Target, cobalamin biosynthesis protein P47K from Eubacteriaceae: MKIIILGGFLGSGKTSVMLQIAKHIIGDDPVDSSQVVIIENEIGEISVDGKMFASGGYEVANMFSGCVCCTMSGELVVGLYNVIRDFHPQFILLEGTGVAYPDNIRTTILESMPDMPIQVTCVVDSKRWMRLVRPMEMLLKDQLTNADVILLNKTDAIEADVLNEVETSVRTFNDRATFYAVSANQTIPASVLEEITGITREVE

Starting design, a 74-residue minibinder: SREIRELMLFGLITVANEIGVKDDDEAWDMAIGMTDDELTNYFIEVRKKYAHVDFFKGFSKEQKQAVLDFLDNL

Predicted complex (target, then binder):
């Protein structure tokens, strides 16, 4: 089992990316069991002063064959244990909030589940990046820090020289990640989805 | 502080999205062009107008408290 934490600022295209990741994992022949659980975490923090022992509750919505969506409330790690117990998924896709610190979420999970494979993918709005990078620098840094894959999204909306400028700027925050230029309102290349999931699909 | 400014900007955009403003670019352009004082006053006024919306959705407890402490010390 693997957890993919999906970071990205509000409006970056995270939902489109998340759905394409889920469909790539399931492929053309989905089983009836839940292979993928998508977690929408309304509260993605762990607080020492909060009710960290509160039951991790969740509500389920079926999305499509092989995928369910869980809206999670309460303590994240407890909710994750309950989801794993109830669904036995192959993958958990955890959507971070726009103010989330995805690397902190990863660290928090690893404290309780030290052998869990976790990948952080961050979605960047390439159209808006140059306007946002200065006024939102600290929050953008928090999202990009220690991400494993960075998706420069909305490349269909910008020129190639602008994309190069965006990539250069994003690399000042994280130059260790693997970068891909994508248009998630279209089809993300299978090779990109393979990098994120580790699953190879033959699509043409 | 710069962190507080960024958190207030994010909160304003969250409200714009929650109330169904279709053009996030206009909301971003207006907010990022404000001085610290203009943004602070605007944040206070928008919170009063949309008191039913959670401006701190997705914030950590520490992030929320930092903004509230800042507003209480004006």
């Amino acid at each position: 089992m693997k957890i993919i934490i999906l970071g990205g600022f509000l409006g970056s295209g995270k939902t489109s990316v998340m759905l394409q990741i889920a469909k790539h994992i399931i492929g053309d022949d989905p089983v009836d069991s839940s292979q993928v659980v998508i977690i929408e975490n309304e509260i993605g923090e762990i607080s020492v002063d909060g009710k960290m022992f509160a039951s991790g509750g969740y509500e389920v919505a079926n999305m499509f064959s092989g995928c369910v969506c869980c809206t999670m409330s309460g303590e994240l790690v407890v909710g994750l244990y309950n989801v794993i117990r109830d669904f036995h998924p192959q993958f958990i896709l955890l959507e971070g909030t726009g103010v989330a610190y995805p690397d902190n979420i990863r660290t928090t999970i690893l404290e309780s589940m030290p052998d869990m494979p976790i990948q952080v993918t961050c979605v960047v709005d390439s159209k808006r990046w140059m306007r946002l990078v200065r006024p939102m620098e600290m929050l953008l840094k928090d999202q990009l820090t220690n991400a494993d894959v960075i998706l420069l999204n909305k490349t269909d909306a910008i020129e190639a020289d602008v994309l190069n400028e965006v990539e250069t700027s994003v690399r000042t925050f994280n130059d260790r990640a693997t970068f891909y230029a994508v248009s998630a309102n279209q089809t993300i290349p299978a090779s990109v989805l393979e990098e994120i999931t580790g699953i190879t699909r033959e699509v043409e | 502080s710069r962190e507080i400014r960024e958190l207030m900007l994010f909160g304003l955009i969250t409200v714009a999205n929650e109330i169904g403003v279709k053009d996030d670019d206009e909301a971003w352009d207006m907010a990022i062009g404000m001085t610290d004082d203009e943004l602070t006053n605007y944040f206070i006024e928008v919170r009063k107008k949309y008191a039913h919306v959670d401006f701190f959705k997705g914030f950590s407890k520490e992030q929320k408290q930092a903004v509230l402490d800042f507003l209480d010390n004006l």

The site on the target has a largely nonpolar surface formed by F9, L10, G98, V99, L132, P135, M136, M138 and L139. Charged residues accompany it, including R128, R131 and E137. The binder meets this site mainly with its first two helices and a later loop. All structures and binding effects described here come from computation, not from experiment. Each mutant is compared with its parent, the best design up to that point.

Q: What does D29->Y, in binder helix 2, do?

A: Predicted affinity decreases. D29 forms a salt bridge with target R131, which a neutral tyrosine cannot reproduce. Losing that charge pair is a plausible cause, but the mutant cannot be placed reliably on the target, so its contacts are unknown.

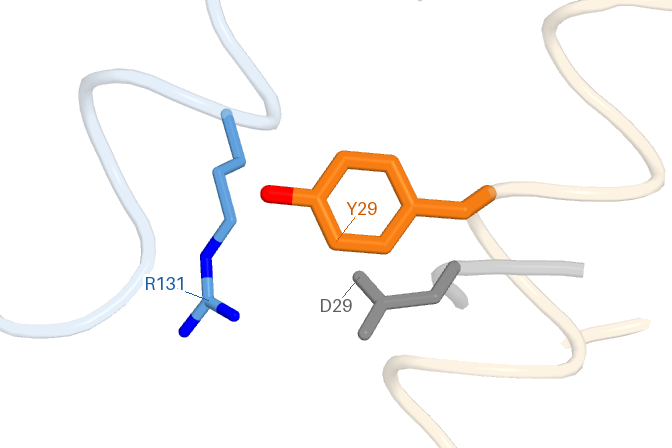
D29->Y beside target R131, with the old side chain in gray, the new one in orange and the target in blue. Dashes in these pictures mark polar contacts in a single prediction; the text follows the consensus of the predictions, so the two can differ.

Q: How does E6->W, in helix 1, fare?

A: It underperforms in silico. E6 lies against target P135, M136, M138 and L139 and hydrogen-bonds to the backbone of E137, M138 and L139. A carboxylate suits such a run of backbone NH groups, whereas bulky tryptophan has no comparable acceptor. No dependable binding mode emerges for the mutant.

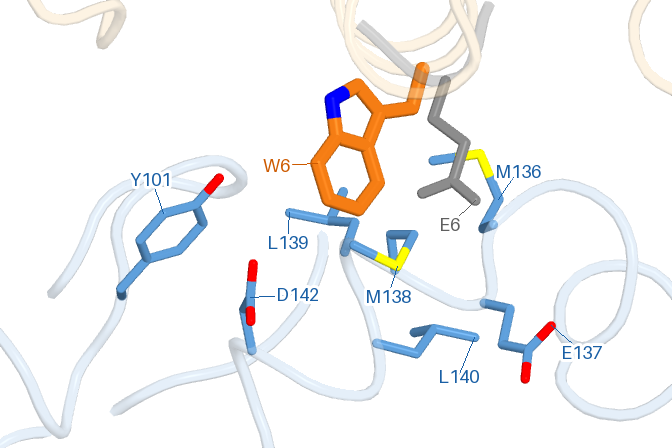
E6->W with target Y101, M136, E137, M138 and L139.

Q: What about a smaller ring, E6->F?

A: The modelled interaction gets weaker, and the binder's placement is again uncertain. Phenylalanine might seem suited to the target's nearby methionines, but it cannot take over the hydrogen bonds of glutamate.

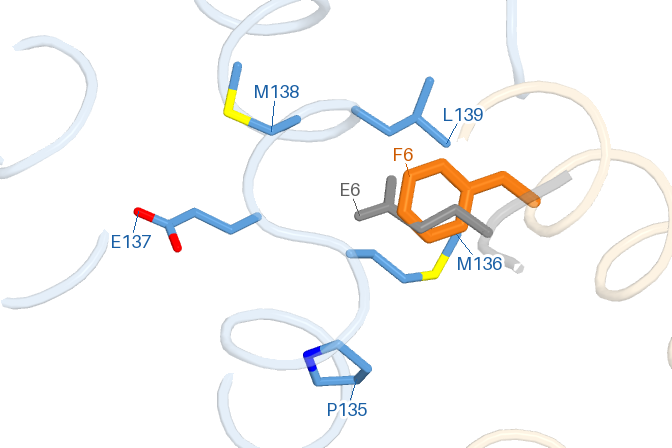
E6->F beside the target stretch from P135 to L139.

Q: How does E6->Q compare with the parent?

A: This edit is predicted to be harmful too. Glutamine keeps roughly the shape of glutamate but gives up the charge and trades an accepting oxygen for a donor group. With no trustworthy structure to inspect, the inference is that the target backbone here prefers the carboxylate itself.

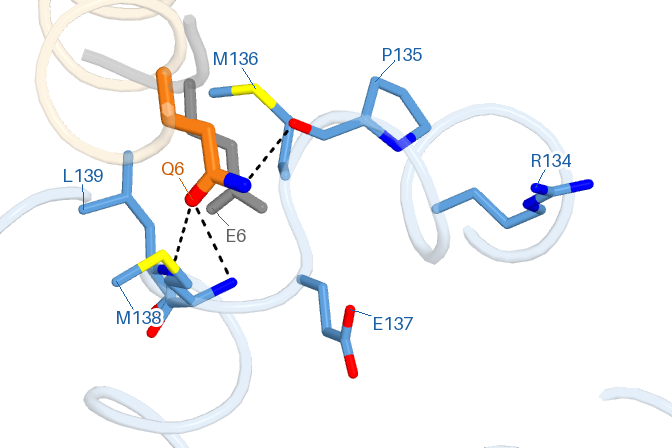
E6->Q with target residues R134 through L139.

Q: What follows from F10->Y, in helix 1?

A: Predicted affinity increases, and this mutant becomes the parent. The ring still rests on target F9, G98 and V99, and now also reaches M136 and hydrogen-bonds to the G98 backbone. The hydroxyl probably adds a polar anchor while preserving the aromatic fit. Nearby, binder W28 exchanges its contact with target F9 for one with P135.

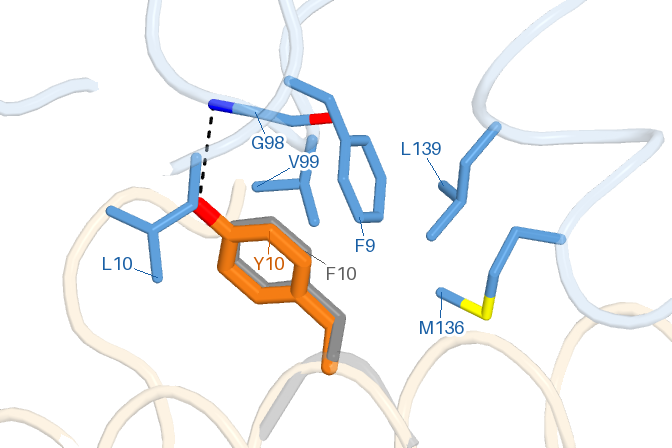
F10->Y among target F9, L10, G98, V99, M136 and L139.

Q: What happens with Y10->T?

A: The mutant underperforms in silico. Threonine touches target F9, L10 and V99, but loses G98, M136 and the backbone hydrogen bond. A new contact between binder I13 and target L10 does not make up the difference. The hydroxyl seems to need the reach and surface of a ring.

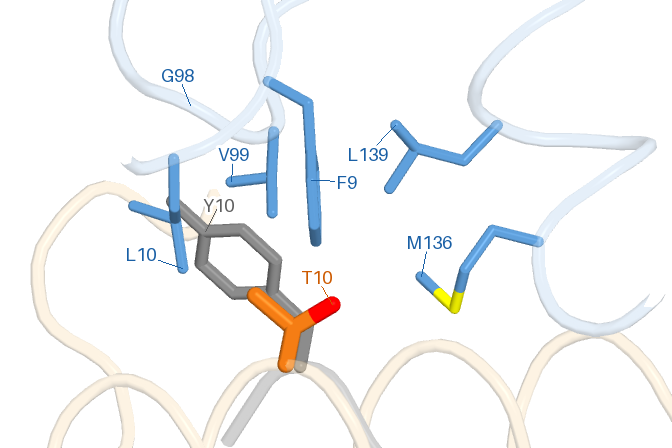
Y10->T with target F9, L10, G98, V99 and M136.

Q: What is the effect of R2->V, at the start of helix 1?

A: The modelled interaction weakens. R2 lies along target E137 and M138 and forms a salt bridge with E137, while the short, neutral valine only grazes M138. Binder Y10 also loses target M136, and W28 loses P135. Both length and positive charge probably matter here.

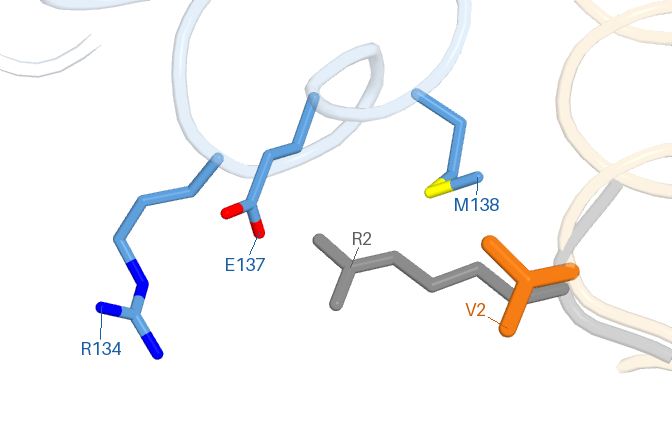
R2->V near target R134, E137 and M138.

Q: How does the charge reversal K61->D, in helix 4, turn out?

A: It is predicted to be harmless but no real gain, so the parent keeps K61. Neither residue holds a steady contact with the target in this comparison, which may explain the indifference. The binder shifts, bringing its K57 against target E42 and I43 and taking its W28 off P135.

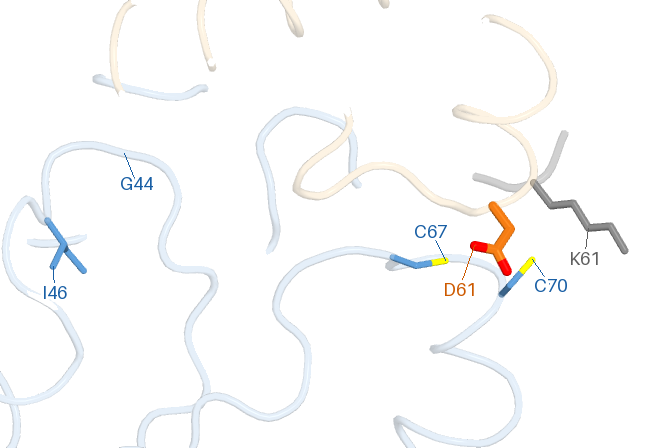
K61->D with target G44, I46, C67 and C70.

Q: What does E6->L do to the current parent?

A: Predicted affinity decreases sharply, and no reliable bound arrangement is found. Leucine's side chain cannot accept hydrogen bonds from the backbone of target E137, M138 and L139. Aromatic, amide and aliphatic replacements all fall short, which points to a specific need for the carboxylate.

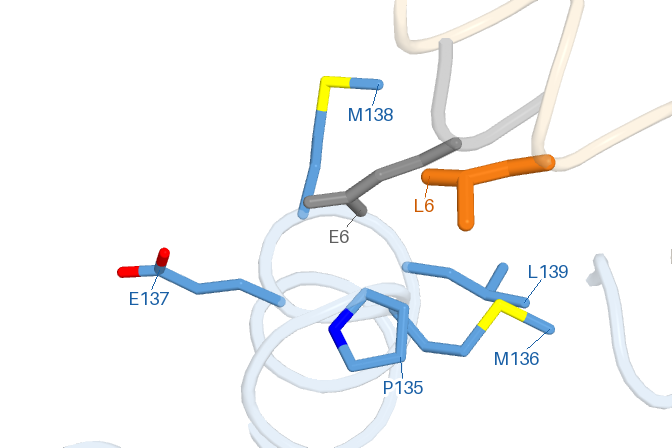
E6->L alongside target P135, M136, E137, M138 and L139.

Q: And the same exchange a helical turn earlier, E3->L?

A: This mutant outperforms the parent in silico, and L3 is carried forward. E3 touches target M138 without a salt bridge or hydrogen bond, while leucine contacts both M138 and L139. A nonpolar side chain appears to suit this patch better, although binder W28 loses its contact with target P135.

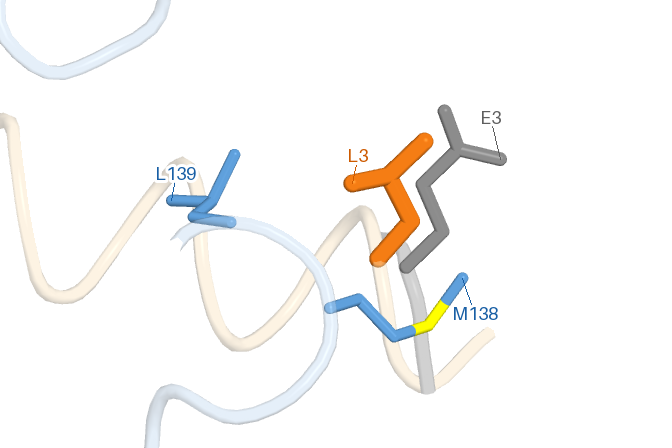
E3->L next to target M138 and L139.

Q: How does L7->W/W28->G, spanning helices 1 and 2, perform?

A: The modelled interaction gets much weaker. L7 sits against target V99 and L139, whereas W7 only brushes Y101 and L139. W28 covers target F9, R128, L132 and M136, and glycine keeps none of this. Binder E6 also loses its packing against target L139, D25 its salt bridge with R128, and Y10 its hydrogen bond, which in this parent goes to the target L10 backbone. Removing the W28 ring is a likely cost, but the edits cannot be judged separately.

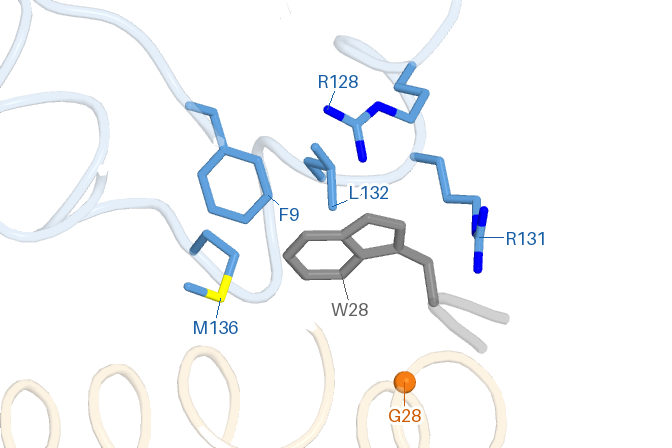
W28->G with target F9, R128, R131, L132 and M136.

Q: What comes of I32->K/K57->L, in helix 2 and the later loop?

A: The pair is predicted to be very harmful. I32 rests on target P135 and K57 skims E42 and I43, while neither replacement makes a lasting contact. The binder moves, and its W28 gains target R131, but its D29 loses the R131 salt bridge, Y10 the bond to the L10 backbone, and F59 the contact with V99. A charge facing nonpolar P135 may be responsible, though this mutant does not isolate it.

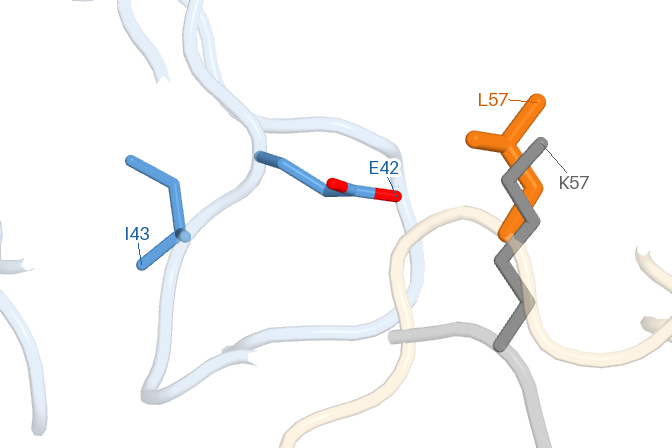
K57->L near target E42 and I43.

Q: Where does L3->P leave the design?

A: Predicted affinity decreases. Proline keeps target M138 but no longer reaches L139, and its constrained backbone may alter the start of helix 1. Binder K61 picks up target E45, while Y10 loses its bond to the L10 backbone and D25 its salt bridge with R128.

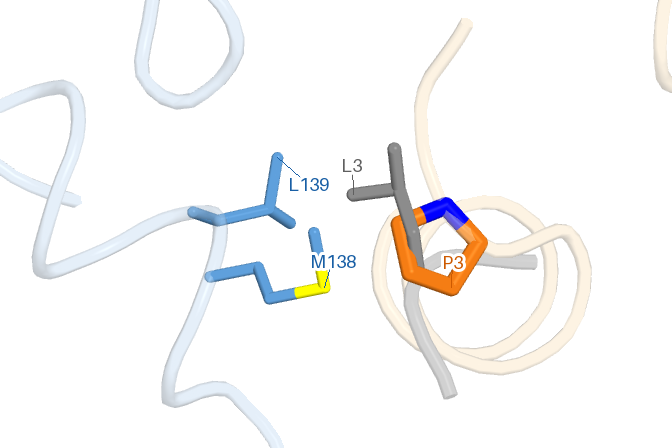
L3->P beside target M138 and L139.

Q: What is the result of L7->E/K57->L?

A: The mutant underperforms in silico. E7 gives up target V99 and scarcely reaches L139, and L57 retains only a faint contact with target E42. Since K57 is only lightly engaged to begin with, a charge at nonpolar position 7 is the likelier cause, but that remains an inference.

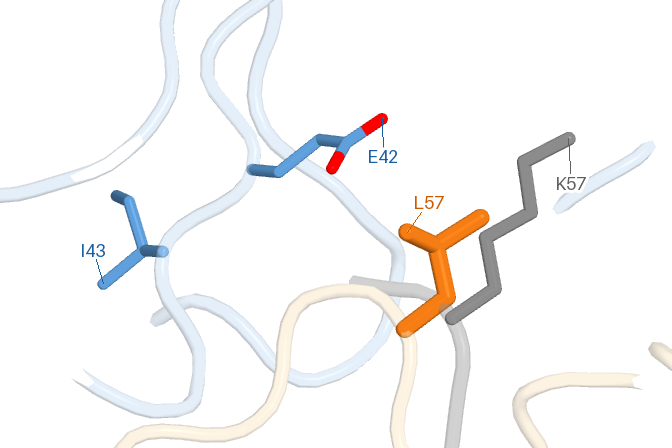
K57->L shown with target E42 and I43.

Q: What does L9->I, in helix 1, change?

A: The modelled interaction gets much stronger, and I9 joins the parent. Both isomers contact target M136. Elsewhere, binder I32 gains target L132, while D25 loses its packing against R131 and Q63 its packing against V99. Isoleucine's branching may seat the helices differently, but the contacts do not explain so large a gain.

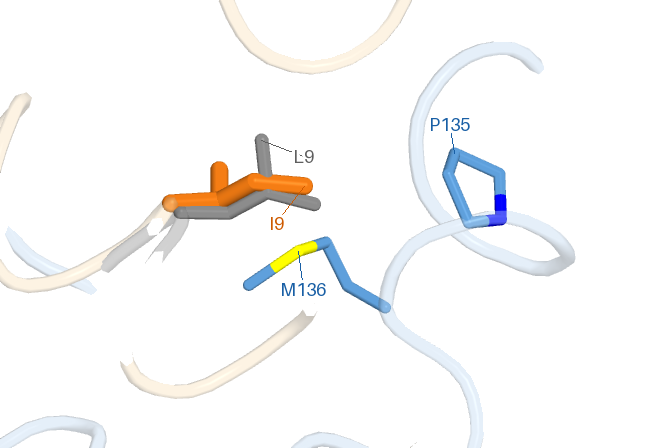
L9->I beside target P135 and M136.

Q: How does E26->A/F55->A, in helix 2 and the later loop, fare?

A: The pair is predicted to be helpful, and both edits are kept. Neither position steadily touches the target before or after, though binder K57 now settles against target E42. The effect is presumably indirect and cannot be assigned to either edit.

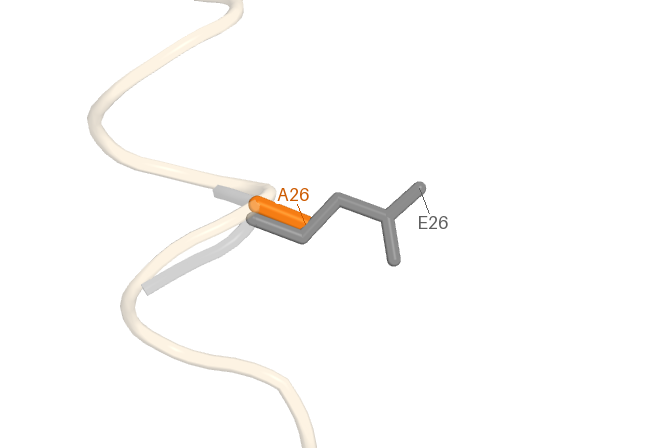
E26->A, with no target residue close enough to be drawn.

The best design overall carries E3->L/L9->I/F10->Y/E26->A/F55->A. It far outperforms the start in silico, and its interface is predicted with confidence.

Final sequence: SRLIRELMIYGLITVANEIGVKDDDAAWDMAIGMTDDELTNYFIEVRKKYAHVDAFKGFSKEQKQAVLDFLDNL

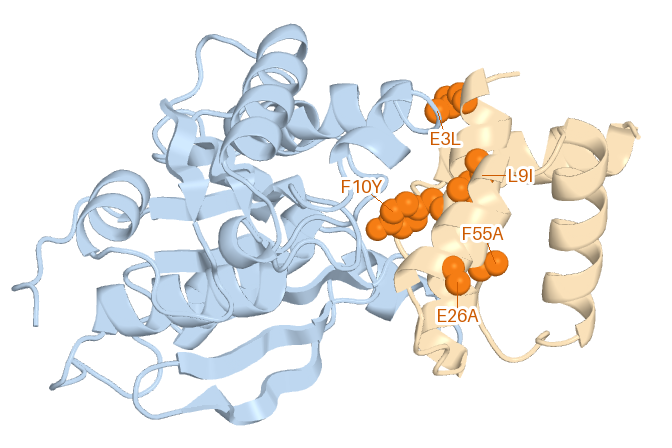
The final complex, with the target in pale blue, the binder in pale orange and the side chains that differ from the start as orange spheres.

Against this target, the predictions favor a helix 1 that combines polar anchors with nonpolar packing. Binder E6 supplies a carboxylate to the backbone of target E137 to L139, and R2 pairs with E137. Y10 lays a ring on target F9, G98, V99 and M136 while bonding to nearby backbone. Around them, the preferred side chains are aliphatic: leucine at 3 for target M138, leucine at 7 for V99 and L139, and isoleucine at 9 for M136.

On helix 2, the favored design keeps acidic D25 and D29 facing the target arginines R128 and R131, a large aromatic at 28 and a nonpolar residue at 32. The evidence for positions 7, 28 and 32 comes from paired edits, and that for D25 from contacts alone. Position 61 tolerates a charge reversal, and 26 and 55 accept alanine together. The predictions argue against replacing E6, shortening R2 or Y10, and putting tyrosine at 29 or proline at 3, and more tentatively against removing the W28 ring or placing charges at 7 and 32.